The target is the autoproteolytic subunit of the bacterial translesion error-prone DNA polymerase V.

Target sequence: MKEDNHTRVNAIWGFEARTSLEVPLFTAGISAGFPSPADDFIDARLDLNEFLIAHPAATFFVRVEGTSMIEAGIHPGDILIVDRALEAKPGSIVIAVIDGEFTVKRFHCAGGRRLLLAENPRFSPIEITEGMNAEVWGVVSYVIHRV

Starting minibinder: MPEPPYMSPRAAIAELLRDDDGSYVARLQPDGRLVVVPADDPDGPPVVIDATPAAEELRRRRRR

Modelled complex:
């Protein structure tokens, strides 16, 4: 499958903290007014590793391409944080392996059937069955994109 | 061969912003999105980090 709107993974990394990563954190009210960076949390610093990564040994980053998931807020070039320790639930955004290809889908469960959906009505749902070459690889926890 | 296949949140942000030499600041929006900008260009195009429902559930269930 090539340039047919499927959002697919074109790069994958494991997680490594390397160094402590703290950034100054401001609450939403800062842009509206007067407060300093220390308003709600004096010298508040957000450790992005701790904030974003719940299960370090099970966490991966993926870059994606394609446009089939734009309605879910996932755009070409985005980097997704994927947690393989999480269980997919109805509505989860997942990385699925379909015929050996890593793709981004929405997971759905109806009547005991597990389905992988694109956010594109031109594509039929894919059912996860024992005989199918399709499985959930991990659950997307965060979407990182540039506006 | 290529560098190790590892990444960190900082590296992901740096890759999307442009140059990775700068310092960053983060703003947490009322809707839960985390907006990250270079400290020296806070009005420029940001990197936005959206939590999926899975991440929101994890954050609500975390304890100290």
């Amino acid at each position: 499958m090539k340039e047919d709107n499927h959002t697919r993974v074109n790069a994958i990394w494991g997680f490594e903290a390397r160094t402590s990563l703290e950034v100054p954190l401001f609450t939403a009210g800062i842009s509206a007014g007067f407060p300093s960076p220390a308003d709600d949390f004096i010298d508040a610093r957000l450790d992005l590793n701790e904030f974003l990564i719940a299960h370090p040994a099970a966490t991966f980053f993926v870059r994606v391409e394609g446009t089939s998931m734009i309605e879910a807020g996932i755009h070409p070039g985005d980097i997704l944080i994927v947690d393989r320790a999480l269980e997919a639930k109805p509505g989860s955004i997942v990385i699925a392996v379909i015929d050996g290809e890593f793709t981004v889908k929405r997971f759905h469960c109806a009547g005991g059937r597990r389905l992988l959906l694109a956010e594109n009505p031109r594509f039929s749902p894919i059912e996860i069955t024992e005989g199918m070459n399709a499985e959930v690889w991990g659950v997307v926890s965060y979407v990182i994109h540039r506006v | 061969m290529p560098e190790p296949p590892y990444m960190s949140p900082r590296a992901a942000i740096a890759e999307l912003l442009r140059d990775d030499d700068g310092s960053y600041v983060a703003r947490l929006q009322p809707d839960g999105r985390l907006v990250v900008v270079p400290a020296d260009d806070p009005d420029g195009p940001p990197v936005v980090i959206d939590a999926t429902p899975a991440a929101e559930e994890l954050r609500r269930r975390r304890r100290r």

All structures and binding effects described here were computed, and none was measured.

## Trial 1: M7S/A26I/A55K

M7S/A26I/A55K was predicted to bind worse than the starting design, which remained the reference, the best design so far. On a binder loop, Ser7 kept the methionine's backbone hydrogen bonds and its contact with target Trp13 and Phe61, but no longer reached Ile79. Ile26, on the binder's first strand, gained target Val23, Leu25 and Leu48. In the second helix, Lys55 lost the alanine's contact with target Ser141, and binder Glu57 lost its salt bridge to target Lys89. The long lysine may have unsettled that helix, although no swap could be blamed individually.

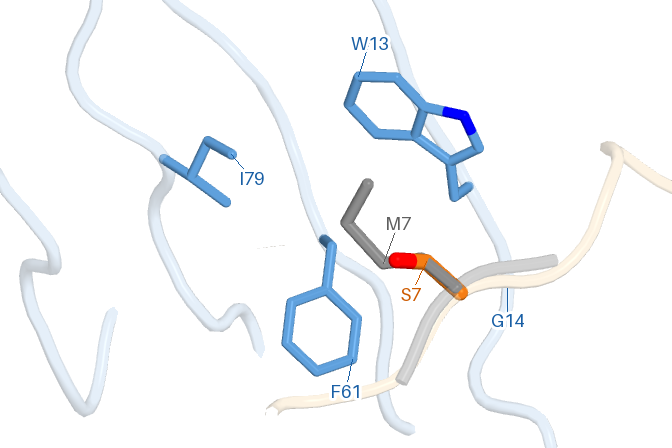
M7S beside target Trp13, Gly14, Phe61 and Ile79, with the old side chain gray, the new one orange and target residues blue. The close-ups each come from a single predicted structure, whose polar contacts are dashed; the text follows the consensus of the predictions, so the two can differ.

## Trial 2: A26V/Q29K/R59L

A26V/Q29K/R59L was expected to leave affinity about unchanged. Binder Val26 kept its backbone pairing with target Pro24 and Phe26 and added hydrophobic contact with Val23 and Leu25. Binder Lys29 gave up the glutamine's faint contact with target Ala28, while Leu59, in the second helix, lost a hydrogen bond to target Tyr142. None of the swaps was kept.

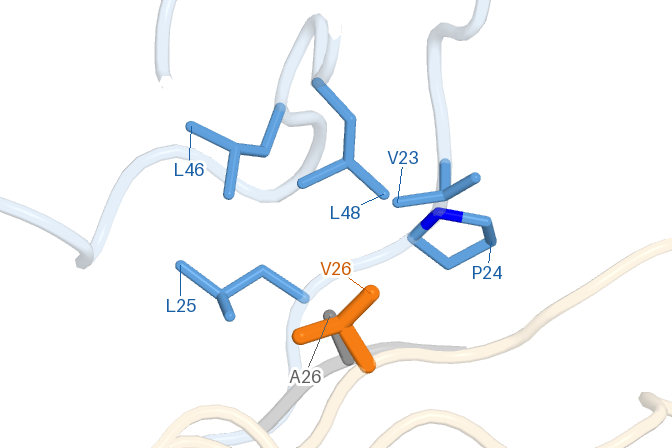
A26V with target Val23, Pro24 and Leu25.

## Trial 3: R59L

R59L alone was predicted to be tolerated, and the reference stood. Binder Arg59 had both lain against target Phe51 and hydrogen-bonded to Tyr142. Leucine preserved only the nonpolar contact, which suggested that the hydrogen bond contributed little.

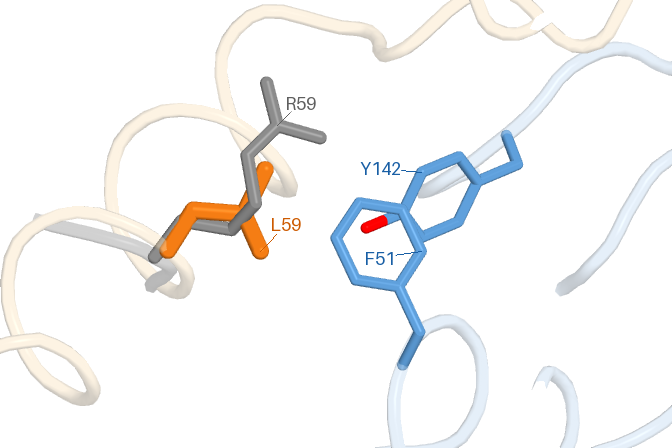
R59L with target Phe51 and Tyr142.

## Trial 4: A26V

A26V by itself made no appreciable difference to predicted binding and was not retained. Valine suits a strand, and it again reached target Val23 and Leu25. However, binder Val25 lost contact with target Pro24, and binder Leu34 with target Leu46, so the extra bulk may simply have traded one contact for another.

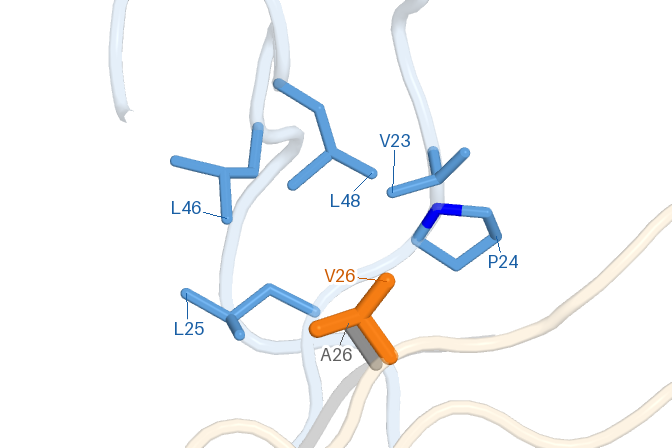
A26V among target Val23, Pro24, Leu25, Leu46 and Leu48.

## Trial 5: S8N

With S8N, predicted affinity stayed level, and the reference did not change. Binder Ser8, just before the first helix, had only grazed the target. The larger asparagine rested against target Phe15 and Leu21, and binder Tyr6 also reached Phe15, but the added contact brought no evident benefit.

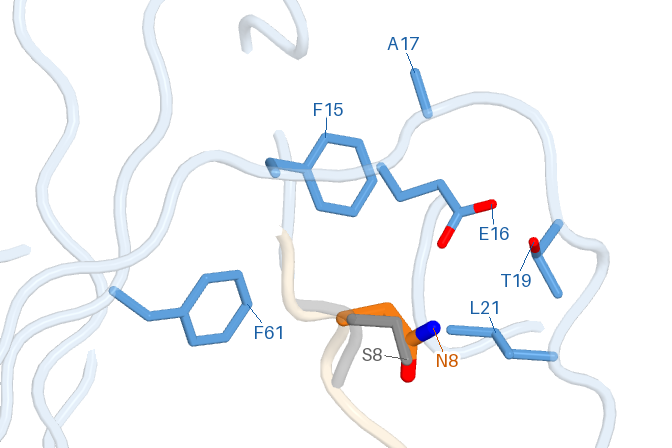
S8N with target Phe15, Glu16, Ala17 and Leu21.

## Trial 6: L28E/V47A/I49L

L28E/V47A/I49L was a poorer predicted binder and was discarded. On the binder's third strand, Ile49 had touched target Leu52, Tyr142 and Ile144, whereas leucine missed Tyr142. Binder Ala47 was as marginal at the interface as the valine had been. Glu28, on the first strand, kept a backbone bond to target Phe26 but lost the one to Ala28. Removing two β-branched residues may have weakened the third strand, and the new charge near a hydrophobic surface could also have contributed.

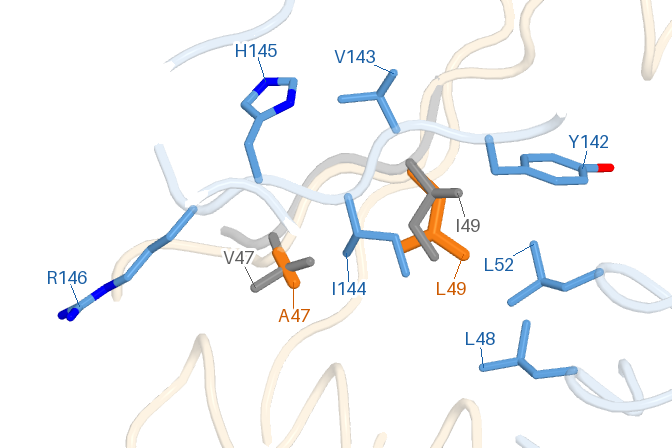
I49L and V47A with target Leu52, Tyr142, Ile144 and Arg146.

## Trial 7: L16I/P46S/R62W

L16I/P46S/R62W was predicted to be tolerated but offered no gain, so it was dropped. In the binder's first helix, Ile16 held on to target Ile79 and exchanged Ile144 and His145 for Asp78 and Arg146. Binder Ser46 lost the proline's packing against target Val147 but preserved the backbone bond to it. Binder Trp62, despite its size, only brushed target Ala54.

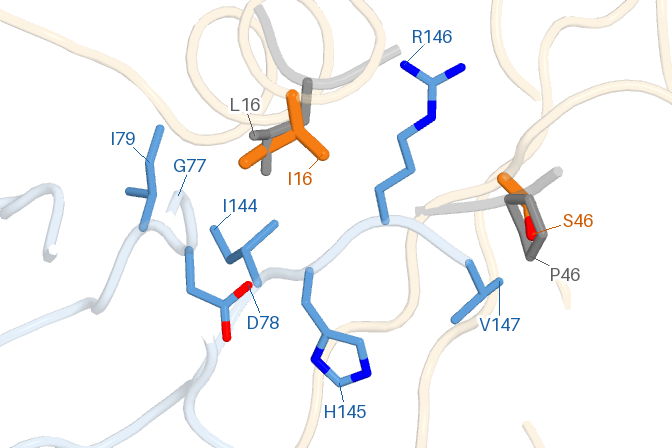
L16I and P46S with target Asp78, Ile79, Ile144, Arg146 and Val147.

## Trial 8: Y6H/P45A/I49P

Y6H/P45A/I49P was expected to reduce affinity severely and was rejected. The complex could not be modelled reliably, so only the old contacts offered clues. Binder Tyr6 had rested on target Gly14 and Glu16, and binder Pro45 had hardly touched the target. Binder Ile49 had been flanked by residues whose backbones paired with target His145 and Val143. Proline lacks an amide hydrogen and fits poorly in mid-strand, making I49P the likeliest cause, though it was not tested alone.

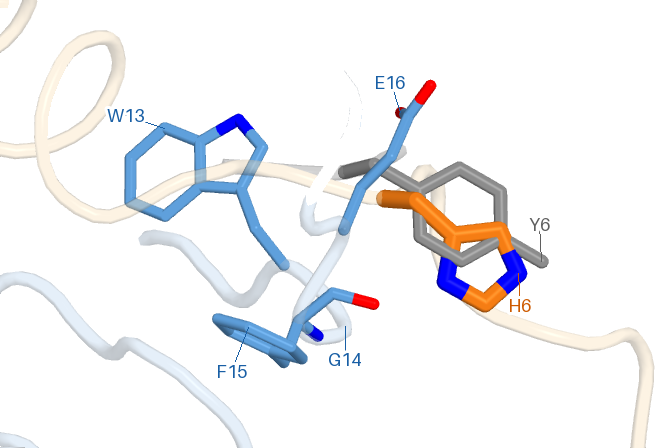
Y6H with target Trp13, Gly14, Phe15 and Glu16.

## Trial 9: P5A

P5A was predicted to be neutral and was not adopted. Binder Pro5, in the N-terminal loop, had made a backbone hydrogen bond with target Gly14. Alanine made the same bond, so the ring appeared dispensable.

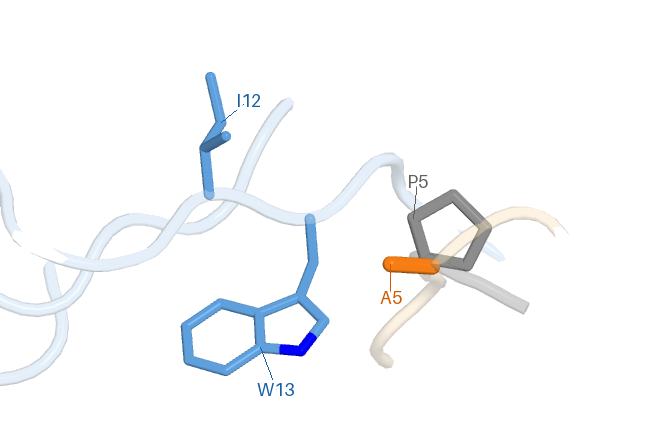
P5A near target Ile12 and Trp13.

## Trial 10: A51P

A51P was predicted to be advantageous and became the reference. Like the alanine, binder Pro51 sat against target Tyr142, and the adjacent binder Asp50 gained a hydrogen bond to target His145. Position 51 lies at the end of the third strand, where proline may have fixed the backbone in a suitable shape without interrupting its pairing with the target.

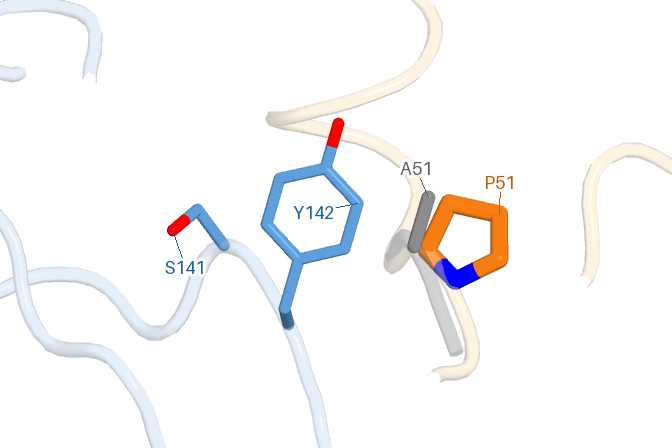
A51P with target Ser141 and Tyr142.

## Trial 11: M7P/L17F/D50S

M7P/L17F/D50S was expected to bind about as well as the A51P reference, which was retained. The binder shifted on the target. Its Pro7 lost both the methionine's packing and the backbone bonds to target Gly14 and Glu16, but binder Pro9 took over contact with Trp13 and Gly14, perhaps compensating. Phe17, in the first helix, reached target Leu48. Binder Ser50 kept the backbone bond to target Val143 and lost the aspartate's bond to His145.

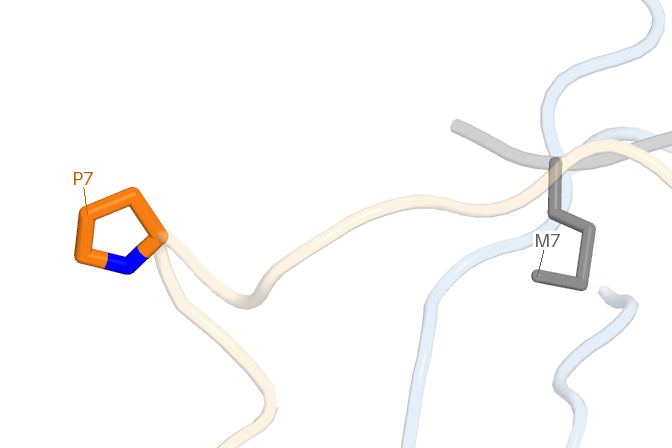
M7P, with the old binder laid onto the new pose and no target residue close enough to draw.

## Trial 12: Y6F/V47H/P51L

Y6F/V47H/P51L was expected to be a weaker binder and was set aside. Binder Phe6 touched the same target residues as the tyrosine, and binder His47 gained a hydrogen bond to target Arg146. Binder Leu51, however, met target Ile144 instead of Tyr142, and the pose moved. Losing the rigid proline was a plausible cause, as was losing the strand-favoring valine.

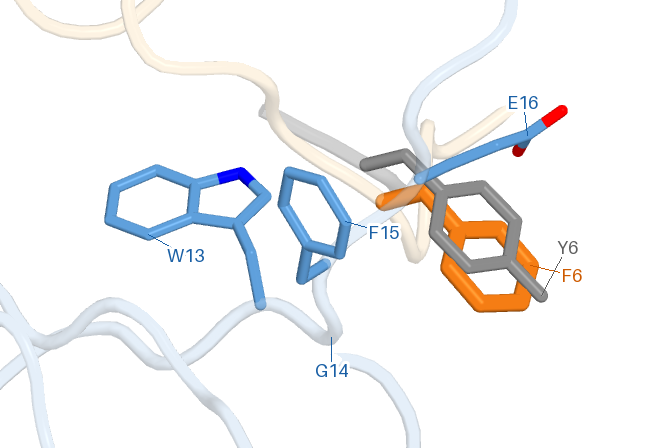
Y6F beside target Gly14 and Glu16.

## Trial 13: P9N/R10F/R59F

P9N/R10F/R59F was predicted to be damaging, leaving the reference in place. At the start of the binder's first helix, Pro9 had nestled among target Phe15, Leu48, Asn49, Leu52, Ile53 and Phe61. Asparagine hydrogen-bonded to Asn49 but lost Phe15 and put a polar amide in a largely hydrophobic pocket, a likely penalty. Binder Phe10 gained target Leu21, and binder Phe59 kept the arginine's contact with target Phe51.

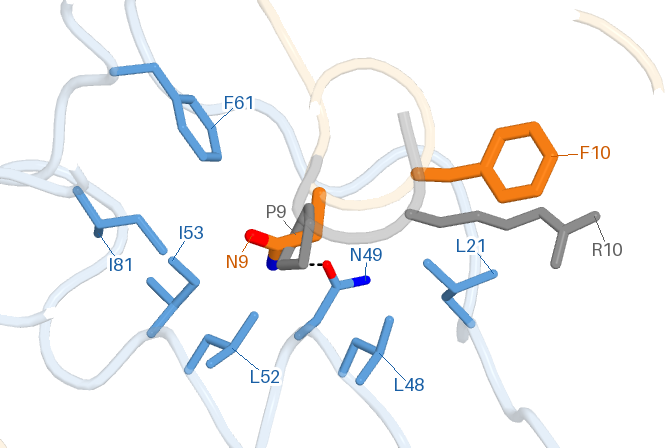
P9N and R10F with target Leu21, Leu48, Asn49, Leu52, Ile53 and Phe61.

## Trial 14: P5E/S8N/L17F

P5E/S8N/L17F was a better predicted binder, and all three swaps joined A51P in the reference. Binder Glu5 lost the backbone bond to target Gly14, while binder Asn8 settled against target Phe15. Binder Phe17 packed against target Arg146, which the leucine had only skimmed; an aromatic face suits arginine's long, flat-ended side chain. Binder Glu15 and Val47 also gained contact with target Ile79 and Arg146, respectively. S8N and L17F had each appeared in a neutral trial, so the benefit may have depended on the combination.

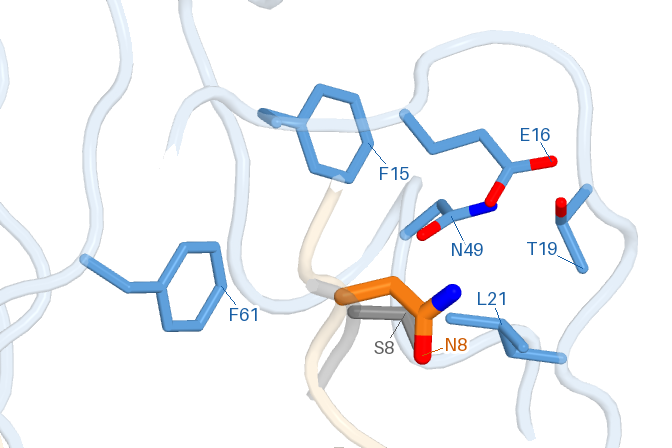
S8N with target Phe15, Glu16, Thr19 and Leu21.

## Trial 15: P9I

P9I was expected to reduce affinity and was not kept. Binder Ile9 retained target Leu48, Leu52 and Phe61 and added Leu21 and Asn49, but lost Phe15 and Ile53. Since both this hydrophobic replacement and the earlier polar one lost Phe15, the pocket seemed to favor proline's compact shape. Proline's suitability for the start of a helix may also have mattered.

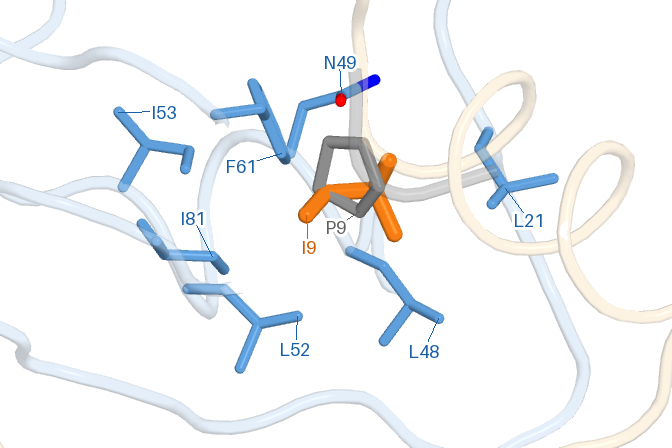
P9I among target Leu21, Leu48, Asn49, Leu52, Ile53 and Phe61.

## Trial 16: V25L/D50S/A55G

V25L/D50S/A55G was predicted to bind better and became the reference. On the binder's first strand, Leu25 kept target Pro24 and Phe26 and extended to Phe34, which binder Val35 now touched too. Binder Ser50 again kept its backbone bond and gave up the bond to target His145. Binder Gly55 largely lost contact with target Ser141 and Tyr142, while Leu58, in the same helix, gained target Ala54. Hydrophobic burial of Phe34 was a reasonable explanation, but the swaps' contributions were not separated.

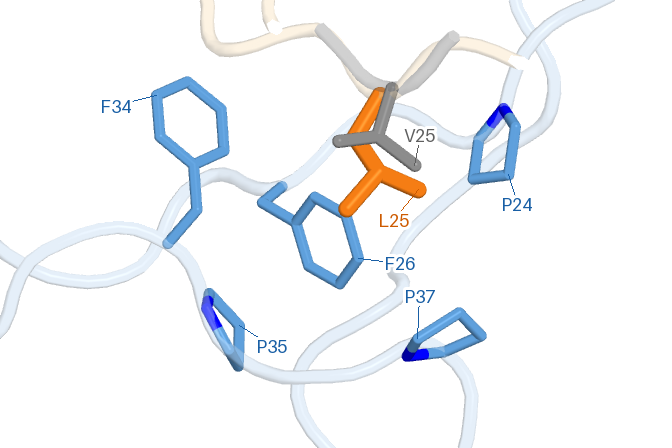
V25L with target Pro24, Phe26 and Phe34.

## Trial 17: Q29K

Q29K had essentially no effect on predicted affinity and was left out. Binder Gln29, at the end of the first strand, had only grazed target Ile30, and lysine made no lasting contact, so there was apparently little to lose.

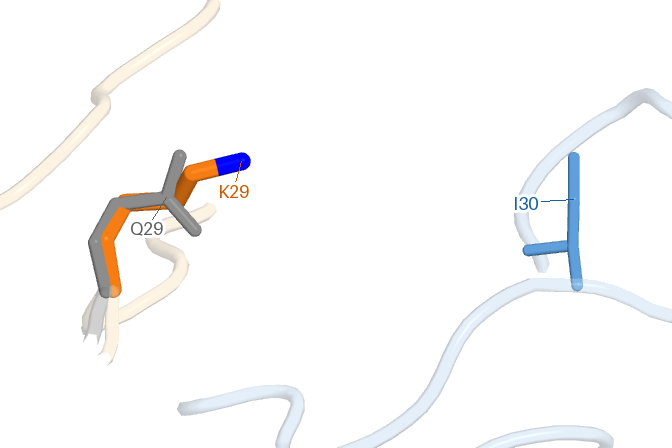
Q29K near target Ile30.

## The final design

The best design came from trial 16 and carried P5E/S8N/L17F/V25L/D50S/A51P/A55G. It was predicted to bind far better than the starting design, with a confidently modelled interface.

Final sequence: MPEPEYMNPRAAIAELFRDDDGSYLARLQPDGRLVVVPADDPDGPPVVISPTPAGEELRRRRRR

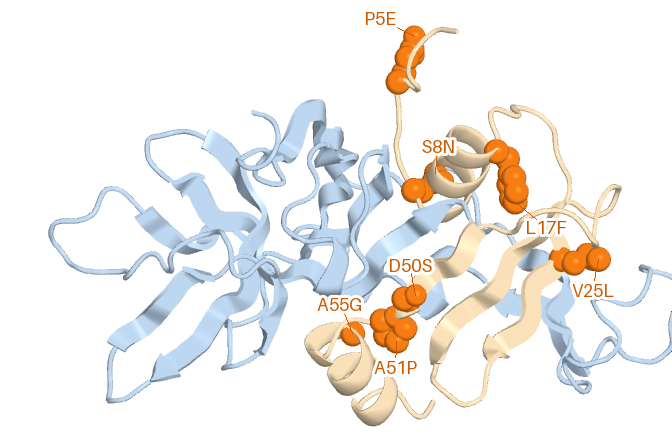
The final complex, with the target pale blue, the binder pale orange and the side chains that differ from the start as orange spheres.

## What the target wants

The predictions favored a binder that paired its backbone with the target's strands: position 26 with target Pro24 and Phe26, and positions 46, 48, 50 and 52 with the stretch from target Ser141 to Val147. Within the latter pairing, they favored binder Ile49 against target Leu52, Tyr142 and Ile144, and a rigid Pro51 at the strand's end.

Nonpolar side chains supplied much of the remaining interface. Binder Pro9 was preferred in the pocket around target Phe15, Ile53 and Phe61, with Ala12 and Leu16 covering target Ile79 and Glu15 forming a salt bridge to target Arg63. An aromatic residue at binder position 17, against target Arg146, and leucine at 25, reaching target Phe34, were favored as parts of combinations. Binder positions 5, 29 and 59 accepted the single swaps tried.

The predictions argued against replacing Pro9 and, less directly, against proline in the middle of the third strand or removal of its β-branched residues. Extra contacts or side-chain hydrogen bonds did not by themselves ensure better predicted binding.